# Shaping a nanobody against a DUF3168 protein

The surface this nanobody covers is made mostly of beta strands, with exposed aromatic and aliphatic side chains, several aspartates and some adjoining loops. It belongs to a DUF3168 domain-containing protein from Actinomycetes, and the sequence used here may be just one domain of that protein.

Target sequence: MRAHMEAVKALLAPLGRDVWFIDVPEGRPIAYPYIILWSSTGRMISETLCGTQSDLDDLLGVTCVGVSPEAVWSVSSLVRAALIDKHPQVDGRYVAELRLYDSQNVQADGDVTLPNSNRHPYFGVDLYSLRSTPA

Starting nanobody: QVQLQESGGGLVQPGGSLRLSCAASGTSYGFILMGWYRQAPGKERELVASITNSGRTRYAESVEGRFTISRDNVKNTLYLQMNSLKPEDTAMYYCRDEYYGSWGQGTQVTVSS

The predicted pose of the binder on its target:
């Protein structure tokens, strides 16, 4: 499964934004907006899925984080254009085109404040169908 | 820190019903994707059902049509309605927040005559 996440990150590379595979460390990334990739088995792809030649039918999570709702809408629009109907390239696998499965509305992150401000960063989440079979 | 607490397990006869609950707290991300998992003795933990924040659901083949996952986003509570229970459903049932990968402590479901 790690290879699938790397392939998705490769599709996002032209956007020029930070893309993380794991929980954001204490102290958030400095560069807004940024993107977090995660799977339905957690923020990391399950080793069971990565360690087998079995079919994959899972949900890919994409979280966009920005300083305003407008920044989140803008970057999530670019992410959707980069991912929808695209085939992540994974050696030895047929990966179906990514399809948007579900979306969550943009929300303020009430646990975090922006530097020198009472304001909160915002985030939005898209879930994509991720289907893959051995070639 | 995400805190998950399951409840509602117990002993039930084949064909019976139980409803599991999972109280969730500790994040502002709203528990975007949540799941129920189960683990029988000597077996791997398996996904039973998942539900998104907007209410879209997915089920394991072995439980489809018998189990219903639901959630209350106001209370941050996840539910699993289990109907037509079989001895094969005997397991420890766990609630999971898929975003952070956090697990509850589990609640035992035992189906026997």
């Amino acid at each position: 499964m790690r290879a699938h996440m790397e392939a998705v990150k490769a599709l996002l590379a032209p956007l020029g934004r930070d893309v993380w595979f794991i929980d954001v460390p204490e102290g958030r990334p400095i560069a807004y907006p940024y993107i977090i990739l995660w799977s339905s088995t957690g923020r990391m792809i399950s080793e069971t899925l990565c360690g087998t030649q079995s079919d994959l039918d899972d949900l890919l999570g994409v979280t966009c984080v920005g300083v305003s709702p407008e920044a989140v809408w803008s970057v999530s629009s670019l992410v959707r254009a980069a991912l929808i109907d695209k085939h992540p390239q994974v050696d030895g696998r047929y990966v179906a085109e990514l399809r948007l499965y579900d979306s969550q509305n943009v929300q303020a992150d009430g646990d975090v404040t922006l530097p020198n401000s009472n304001r909160h960063p915002y985030f939005g989440v898209d879930l994509y169908s991720l289907r893959s079979t051995p070639a | 820190q995400v805190q998950l607490q399951e409840s509602g397990g117990g002993l039930v006869q084949p064909g019976g019903s139980l409803r599991l609950s999972c109280a969730a707290s500790g994040t502002s991300y709203g528990f975007i994707l949540m799941g129920w998992y189960r683990q029988a003795p000597g077996k791997e933990r398996e996904l039973v059902a998942s539900i998104t924040n907007s209410g879209r659901t997915r089920y394991a083949e072995s439980v489809e049509g018998r189990f219903t996952i639901s959630r209350d986003n106001v209370k941050n509570t996840l539910y699993l309605q289990m109907n037509s229970l079989k001895p094969e459903d005997t397991a420890m049932y766990y609630c999971r927040d898929e975003y952070y990968g956090s697990w509850g402590q589990g609640t035992q479901v035992t189906v026997s005559s």

Every structure here is a prediction, and every change in binding is a computational model's judgment rather than a measurement. Residues are numbered sequentially along each chain, not by an antibody scheme.

In the starting model, the binder's CDR1 loop reaches target D109 and D111 through S28, while its I32 and L33 rest on target W38. CDR2 gathers around target Y101 and D102, and CDR3 meets target W38, S40 and T41. Each trial alters the best design so far and is compared with it.

Trial 1. S28->Q, T52->I and Y100->H together are expected to hurt binding badly. Binder S28 had hydrogen bonds to target D109 and D111, and binder T52 had one to target D102, which an isoleucine side chain cannot make. That loss may matter, but the variant has no reliable predicted placement, and no single substitution can be blamed.

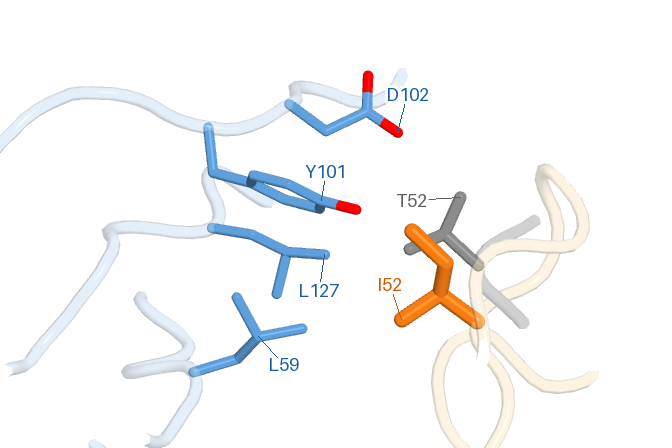
Binder T52->I beside target L59, Y101, D102 and L127, with the old side chain in gray, the new one in orange and target residues in blue. Throughout, dashed lines are the polar contacts of just the one model drawn; only those that persist from model to model count as bonds in the text.

Trial 2. S28->T, Y29->R and F31->Y are expected to help. Like the tyrosine before it, binder R29 lies against target F123, but it replaces a hydrogen bond to target D109 with a salt bridge and adds a backbone hydrogen bond to target Q107. Binder T28 gives up target D109 and bonds to target D111 through both side chain and backbone, and binder T27 now bonds there too. Binder position 31 has no steady contact either way. A positive charge plausibly suits this acidic loop, though its effect is not isolated. All three substitutions carry forward.

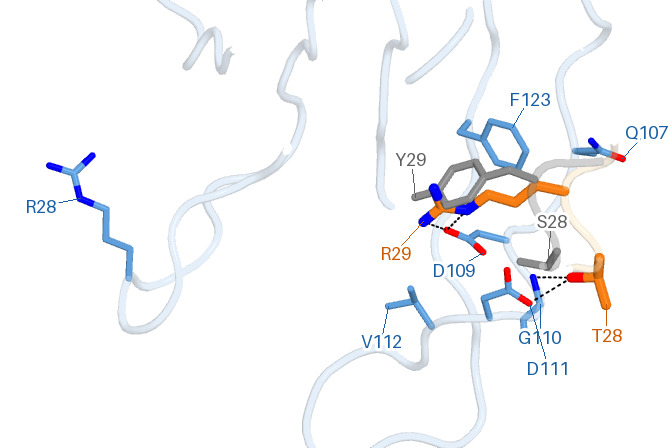
Binder Y29->R and S28->T with target Q107, D109, D111 and F123.

Trial 3. L33->R is expected to hurt severely. The leucine sat against target W38, S40 and L59, and with arginine the model finds no convincing way to dock the binder. A long, charged side chain probably fits poorly on this largely nonpolar patch.

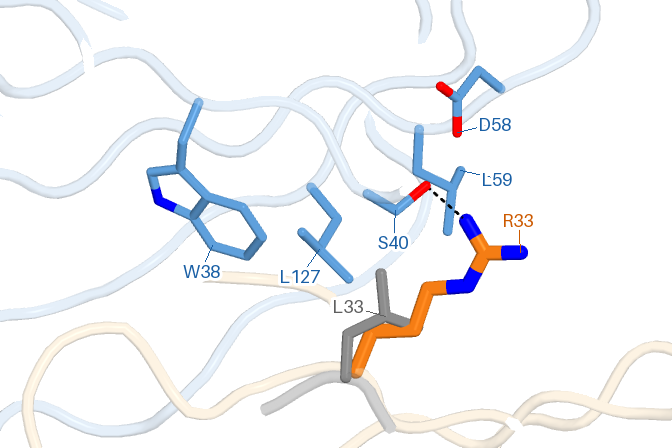
Binder L33->R among target W38, S40, L59 and L127.

Trial 4. S54->D is expected to hurt. The serine's hydrogen bond to target D102 gives way to two negative charges close together, and binder T52 loses contact with target Y101. Repulsion is the likely cause, and the serine stays.

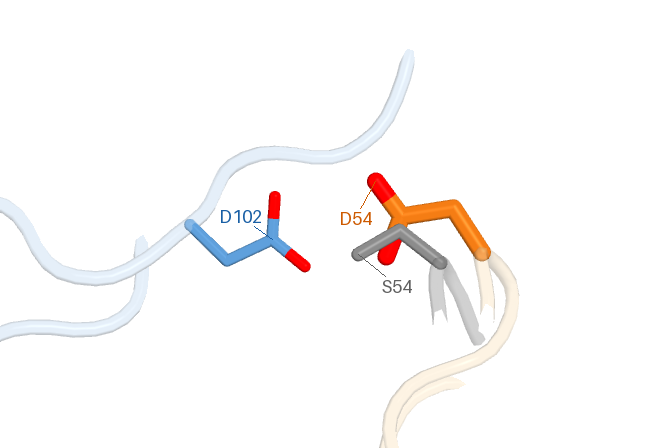
Binder S54->D next to target D102.

Trial 5. Combining I32->A, T52->M and S54->N is expected to hurt a great deal. Binder I32 covered target W38, Q104, V125 and L127, while binder T52 and S54 both bonded to target D102. Lost packing and the removal of both hydroxyls could each contribute, but the new complex is too uncertain to tell.

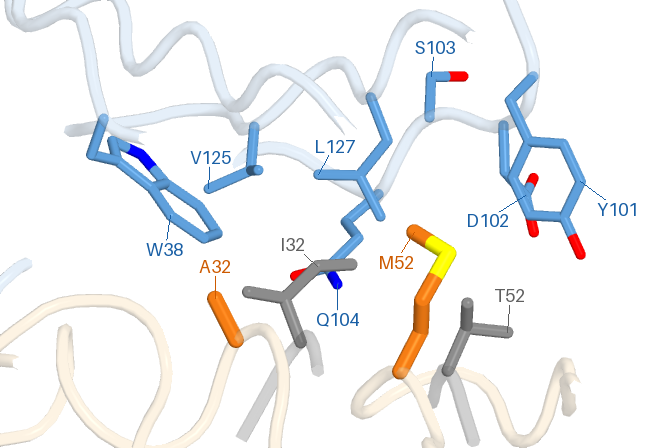
Binder T52->M and I32->A with target W38, Y101, D102, Q104, V125 and L127.

Trial 6. R29->N, T52->V and R96->Q are expected to hurt sharply. The original side chains supplied a salt bridge to target D109, a hydrogen bond to target D102 and another to the backbone of target T41, respectively. Disturbing all three CDRs at once may be why no dependable binding arrangement emerges.

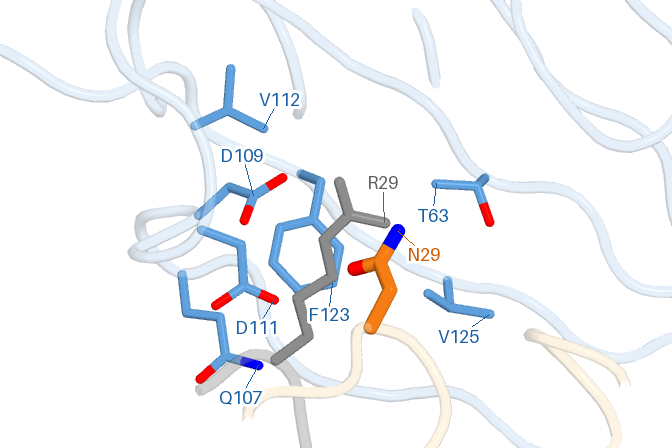
Binder R29->N, laid onto the earlier design's pose, near target Q107, D109, D111 and F123.

Trial 7. With R29->I, R56->D and Y100->F, the expected harm to binding is large. Binder R29 paired with target D109, binder R56 bonded to the backbone of target Y101 beside target D102, and binder Y100 only grazed the surface. The variant cannot be placed with confidence, but removing two positive charges and adding a negative one probably clashes with those aspartates.

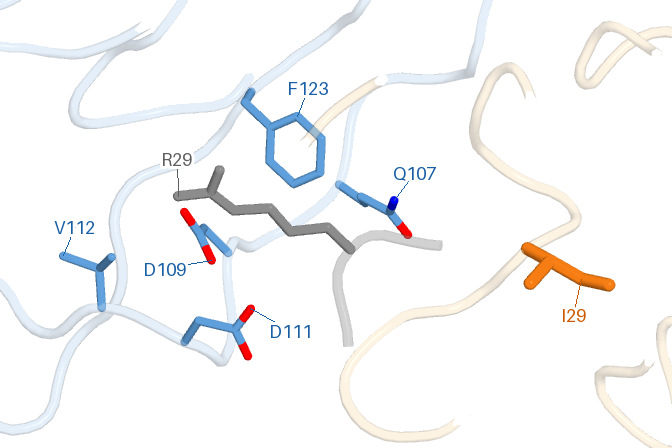
Binder R29->I, overlaid on the earlier design's pose, with target Q107, D109 and F123.

Trial 8. E98->Q is expected to hurt. Glutamate and glutamine both rest against target S40, so the contacts do not explain the difference. The glutamate is kept.

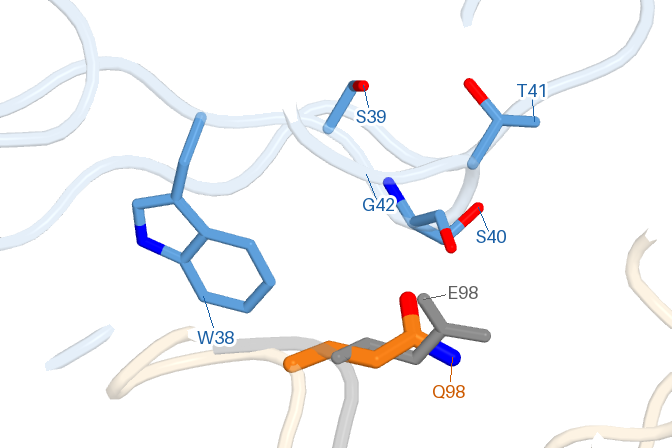
Binder E98->Q alongside target W38, S39, S40 and T41.

Trial 9. L33->R, S54->D and Y100->D are expected to hurt heavily, and leave no trustworthy picture of the complex. The first two were each unfavorable alone, probably by putting charge near target W38 and L59 and an acid beside target D102. The effect of the third cannot be separated from theirs.

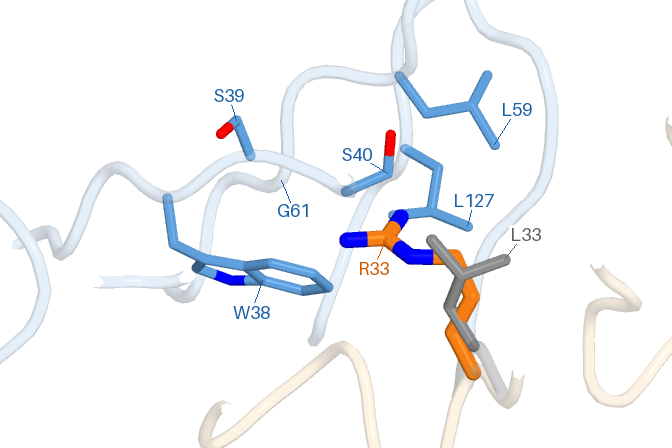
Binder L33->R, laid onto the earlier design's pose, with target W38, S40, L59 and L127.

Trial 10. The substitution R56->W is expected to hurt. Tryptophan still lies against target Y101 and D102, but it lacks arginine's hydrogen bond to the Y101 backbone, as well as its charge. Binder R58 gains packing against target D57, yet packing alone seems a poor replacement for what is lost.

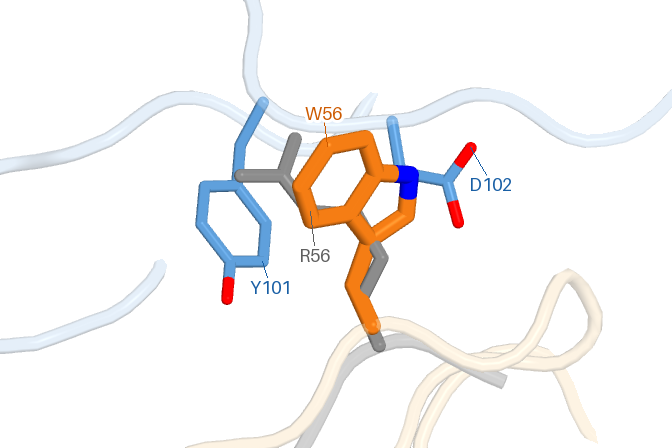
Binder R56->W with target Y101 and D102.

Trial 11. R56->K, T57->P and Y99->F are expected to leave binding about the same. Lysine preserves arginine's charge, packing and bond to the backbone of target Y101, which may be why it is tolerated. Binder position 57 only brushes that tyrosine before and after. Binder F99 stays on target W38, though a backbone hydrogen bond to target R43 disappears. The trial 2 design remains the best design so far.

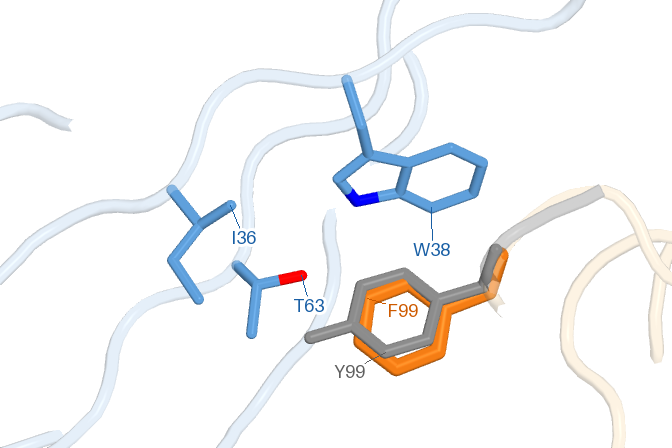
Binder Y99->F near target I36, W38 and T63.

Trial 12. Together, T27->I, G30->V and R56->Y are expected to hurt greatly. They remove the binder hydroxyl that bonded to target D111 and the arginine that engaged target Y101. Binder G30 had no steady contact, but valine could restrict the loop's shape. These remain guesses, since the model does not settle on a complex.

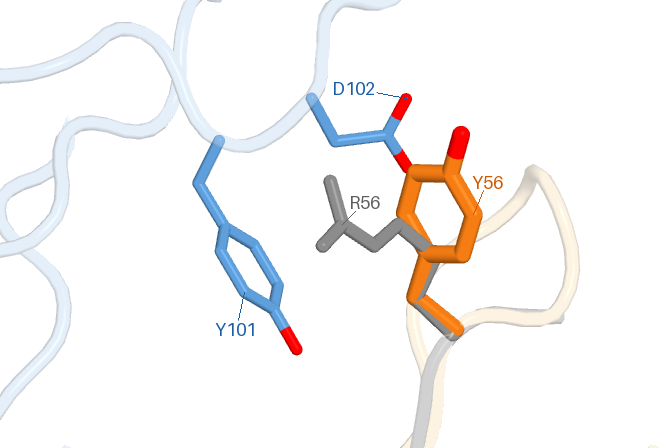
Binder R56->Y beside target Y101 and D102.

Trial 13. Y100->T is expected to help. The tyrosine only skimmed target R43 and D111, and the threonine makes no lasting contact. Elsewhere, binder R29 gains contact with target V65. A smaller residue may let the neighboring loops settle, but the contacts offer no direct explanation. Binder T100 carries forward.

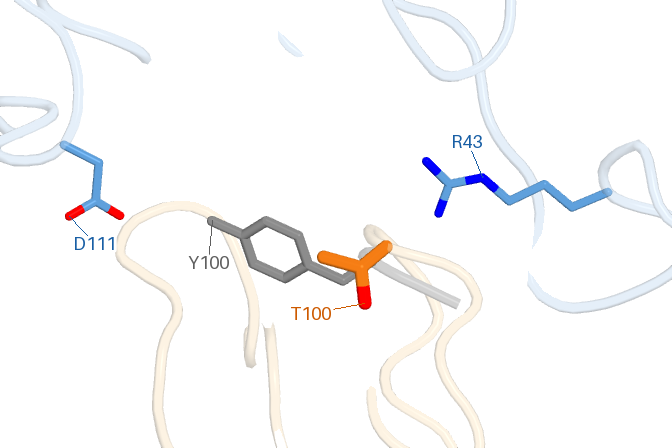
Binder Y100->T with target R43 and D111.

Trial 14. I32->Q, Y99->E and G101->K are expected to help as a set. Binder Q32 keeps contact with target Q104 and V125 but lets go of target W38 and L127. Where the tyrosine simply leaned on target W38 and T63, binder E99 hydrogen-bonds to both and still lies against the tryptophan. Binder K101 bonds to the backbone of target S39, whereas glycine had no steady partner. The new polar bonds may outweigh the lost packing, which includes binder R29's contact with target V65. All three substitutions are kept, with their individual shares unknown.

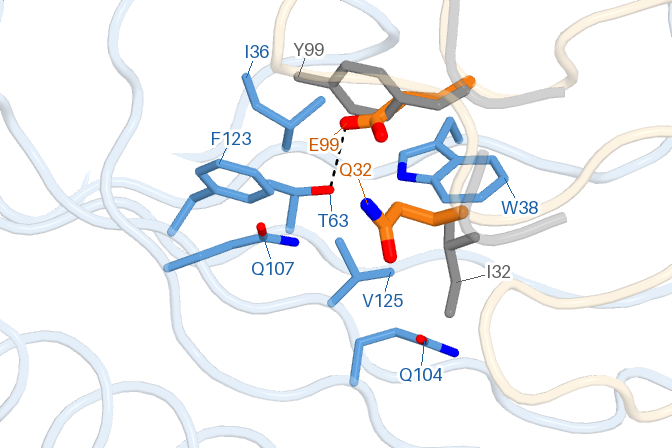
Binder I32->Q and Y99->E with target W38, T63, Q104 and V125.

Trial 15. R56->A is expected to hurt. Alanine still touches target Y101 but loses the bond to its backbone and the contact with target D102. Farther off, binder Y37 gains contact with target T41 and binder T28 loses target F123. As with tryptophan, the missing bond and charge are the likely cost.

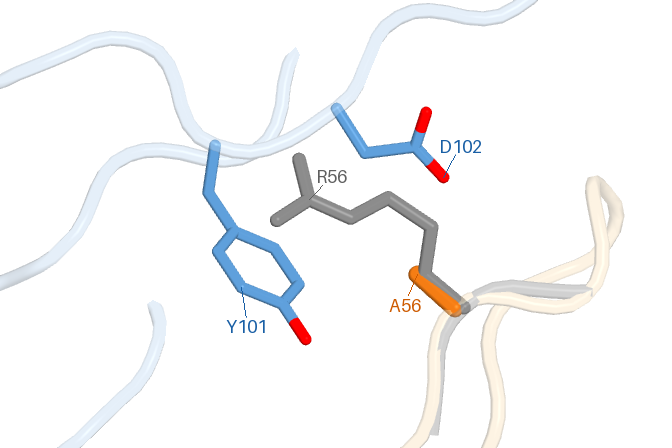
Binder R56->A next to target Y101 and D102.

Trial 16. T28->V, L33->F and R56->L are expected to hurt substantially. Binder V28 keeps only the backbone bond to target D111, losing the side-chain bond and the contact with target F123. Binder F33 adds target L127 to leucine's contacts, while binder L56 loses the bond to the backbone of target Y101 and binder T52 slips off that residue. The extra nonpolar surface apparently does not repay these losses, though phenylalanine is not tested alone.

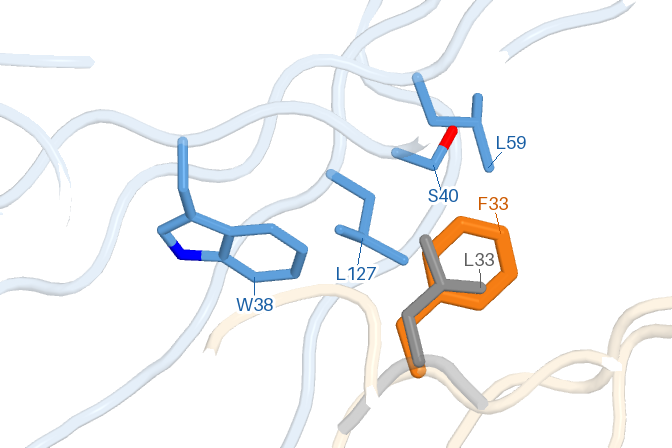
Binder L33->F among target W38, S40, L59 and L127.

Trial 17. T28->P, R56->S and K101->R are expected to hurt. Proline, with neither a hydroxyl nor a backbone NH, loses threonine's hold on target D111 and F123. Binder S56 merely touches target Y101, and binder R101 trades the bond to the backbone of target S39 for contact with target I22. Each position gives up hydrogen bonding, so any of them could contribute.

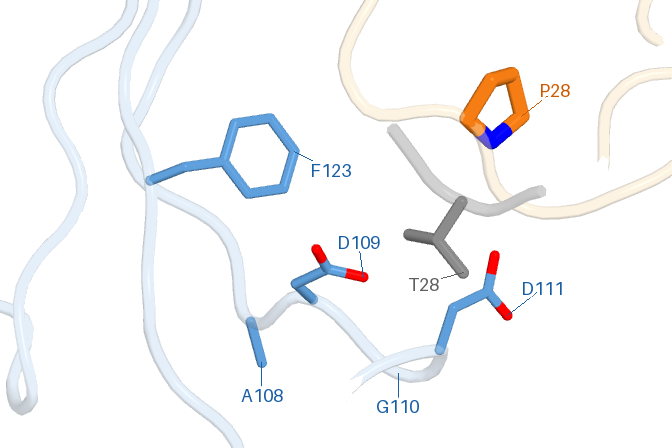
Binder T28->P with target D109, G110, D111 and F123.

The best design overall comes from trial 14 and carries S28->T, Y29->R, F31->Y, I32->Q, Y99->E, Y100->T and G101->K. It is predicted to bind far better than the start, with moderate confidence in the modelled interface.

Final nanobody: QVQLQESGGGLVQPGGSLRLSCAASGTTRGYQLMGWYRQAPGKERELVASITNSGRTRYAESVEGRFTISRDNVKNTLYLQMNSLKPEDTAMYYCRDEETKSWGQGTQVTVSS

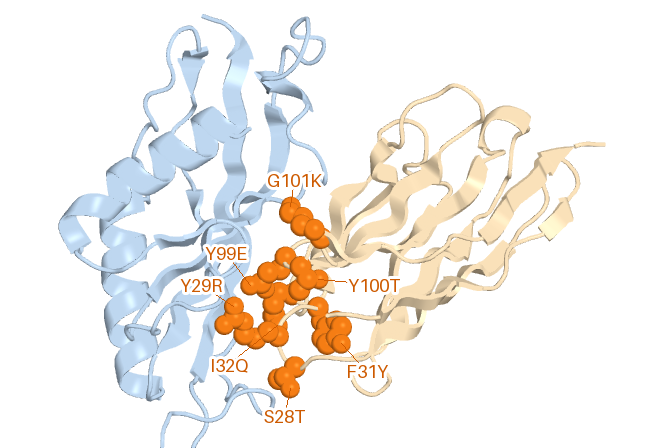
The whole final complex, with the target in pale blue, the binder in pale orange and side chains that differ from the start as orange spheres.

So what does this target want? In CDR1, the predictions favor small hydroxyl side chains at binder positions 27 and 28, bonding to target D111, along with arginine at 29. That arginine first pairs with target D109, but in the final model it bonds to target Y34 and rests on target F123. Leucine at binder position 33 suits the patch around target W38 and L59.

In CDR2, the favored design offers target D102 the hydroxyls of binder T52 and S54. Binder position 56 does best with a long, positive side chain, arginine or apparently lysine, that reaches the backbone of target Y101. Binder R58, never varied, forms a salt bridge with target D57. In CDR3, the predictions favor E98 over glutamine and T100 over tyrosine. Binder E99 and K101, adopted together with Q32, add hydrogen bonds to target W38, T63 and S39.

The predictions argue against arginine at binder position 33, an acid facing target D102, and giving up the charge and hydrogen bond at binder position 56 for packing alone.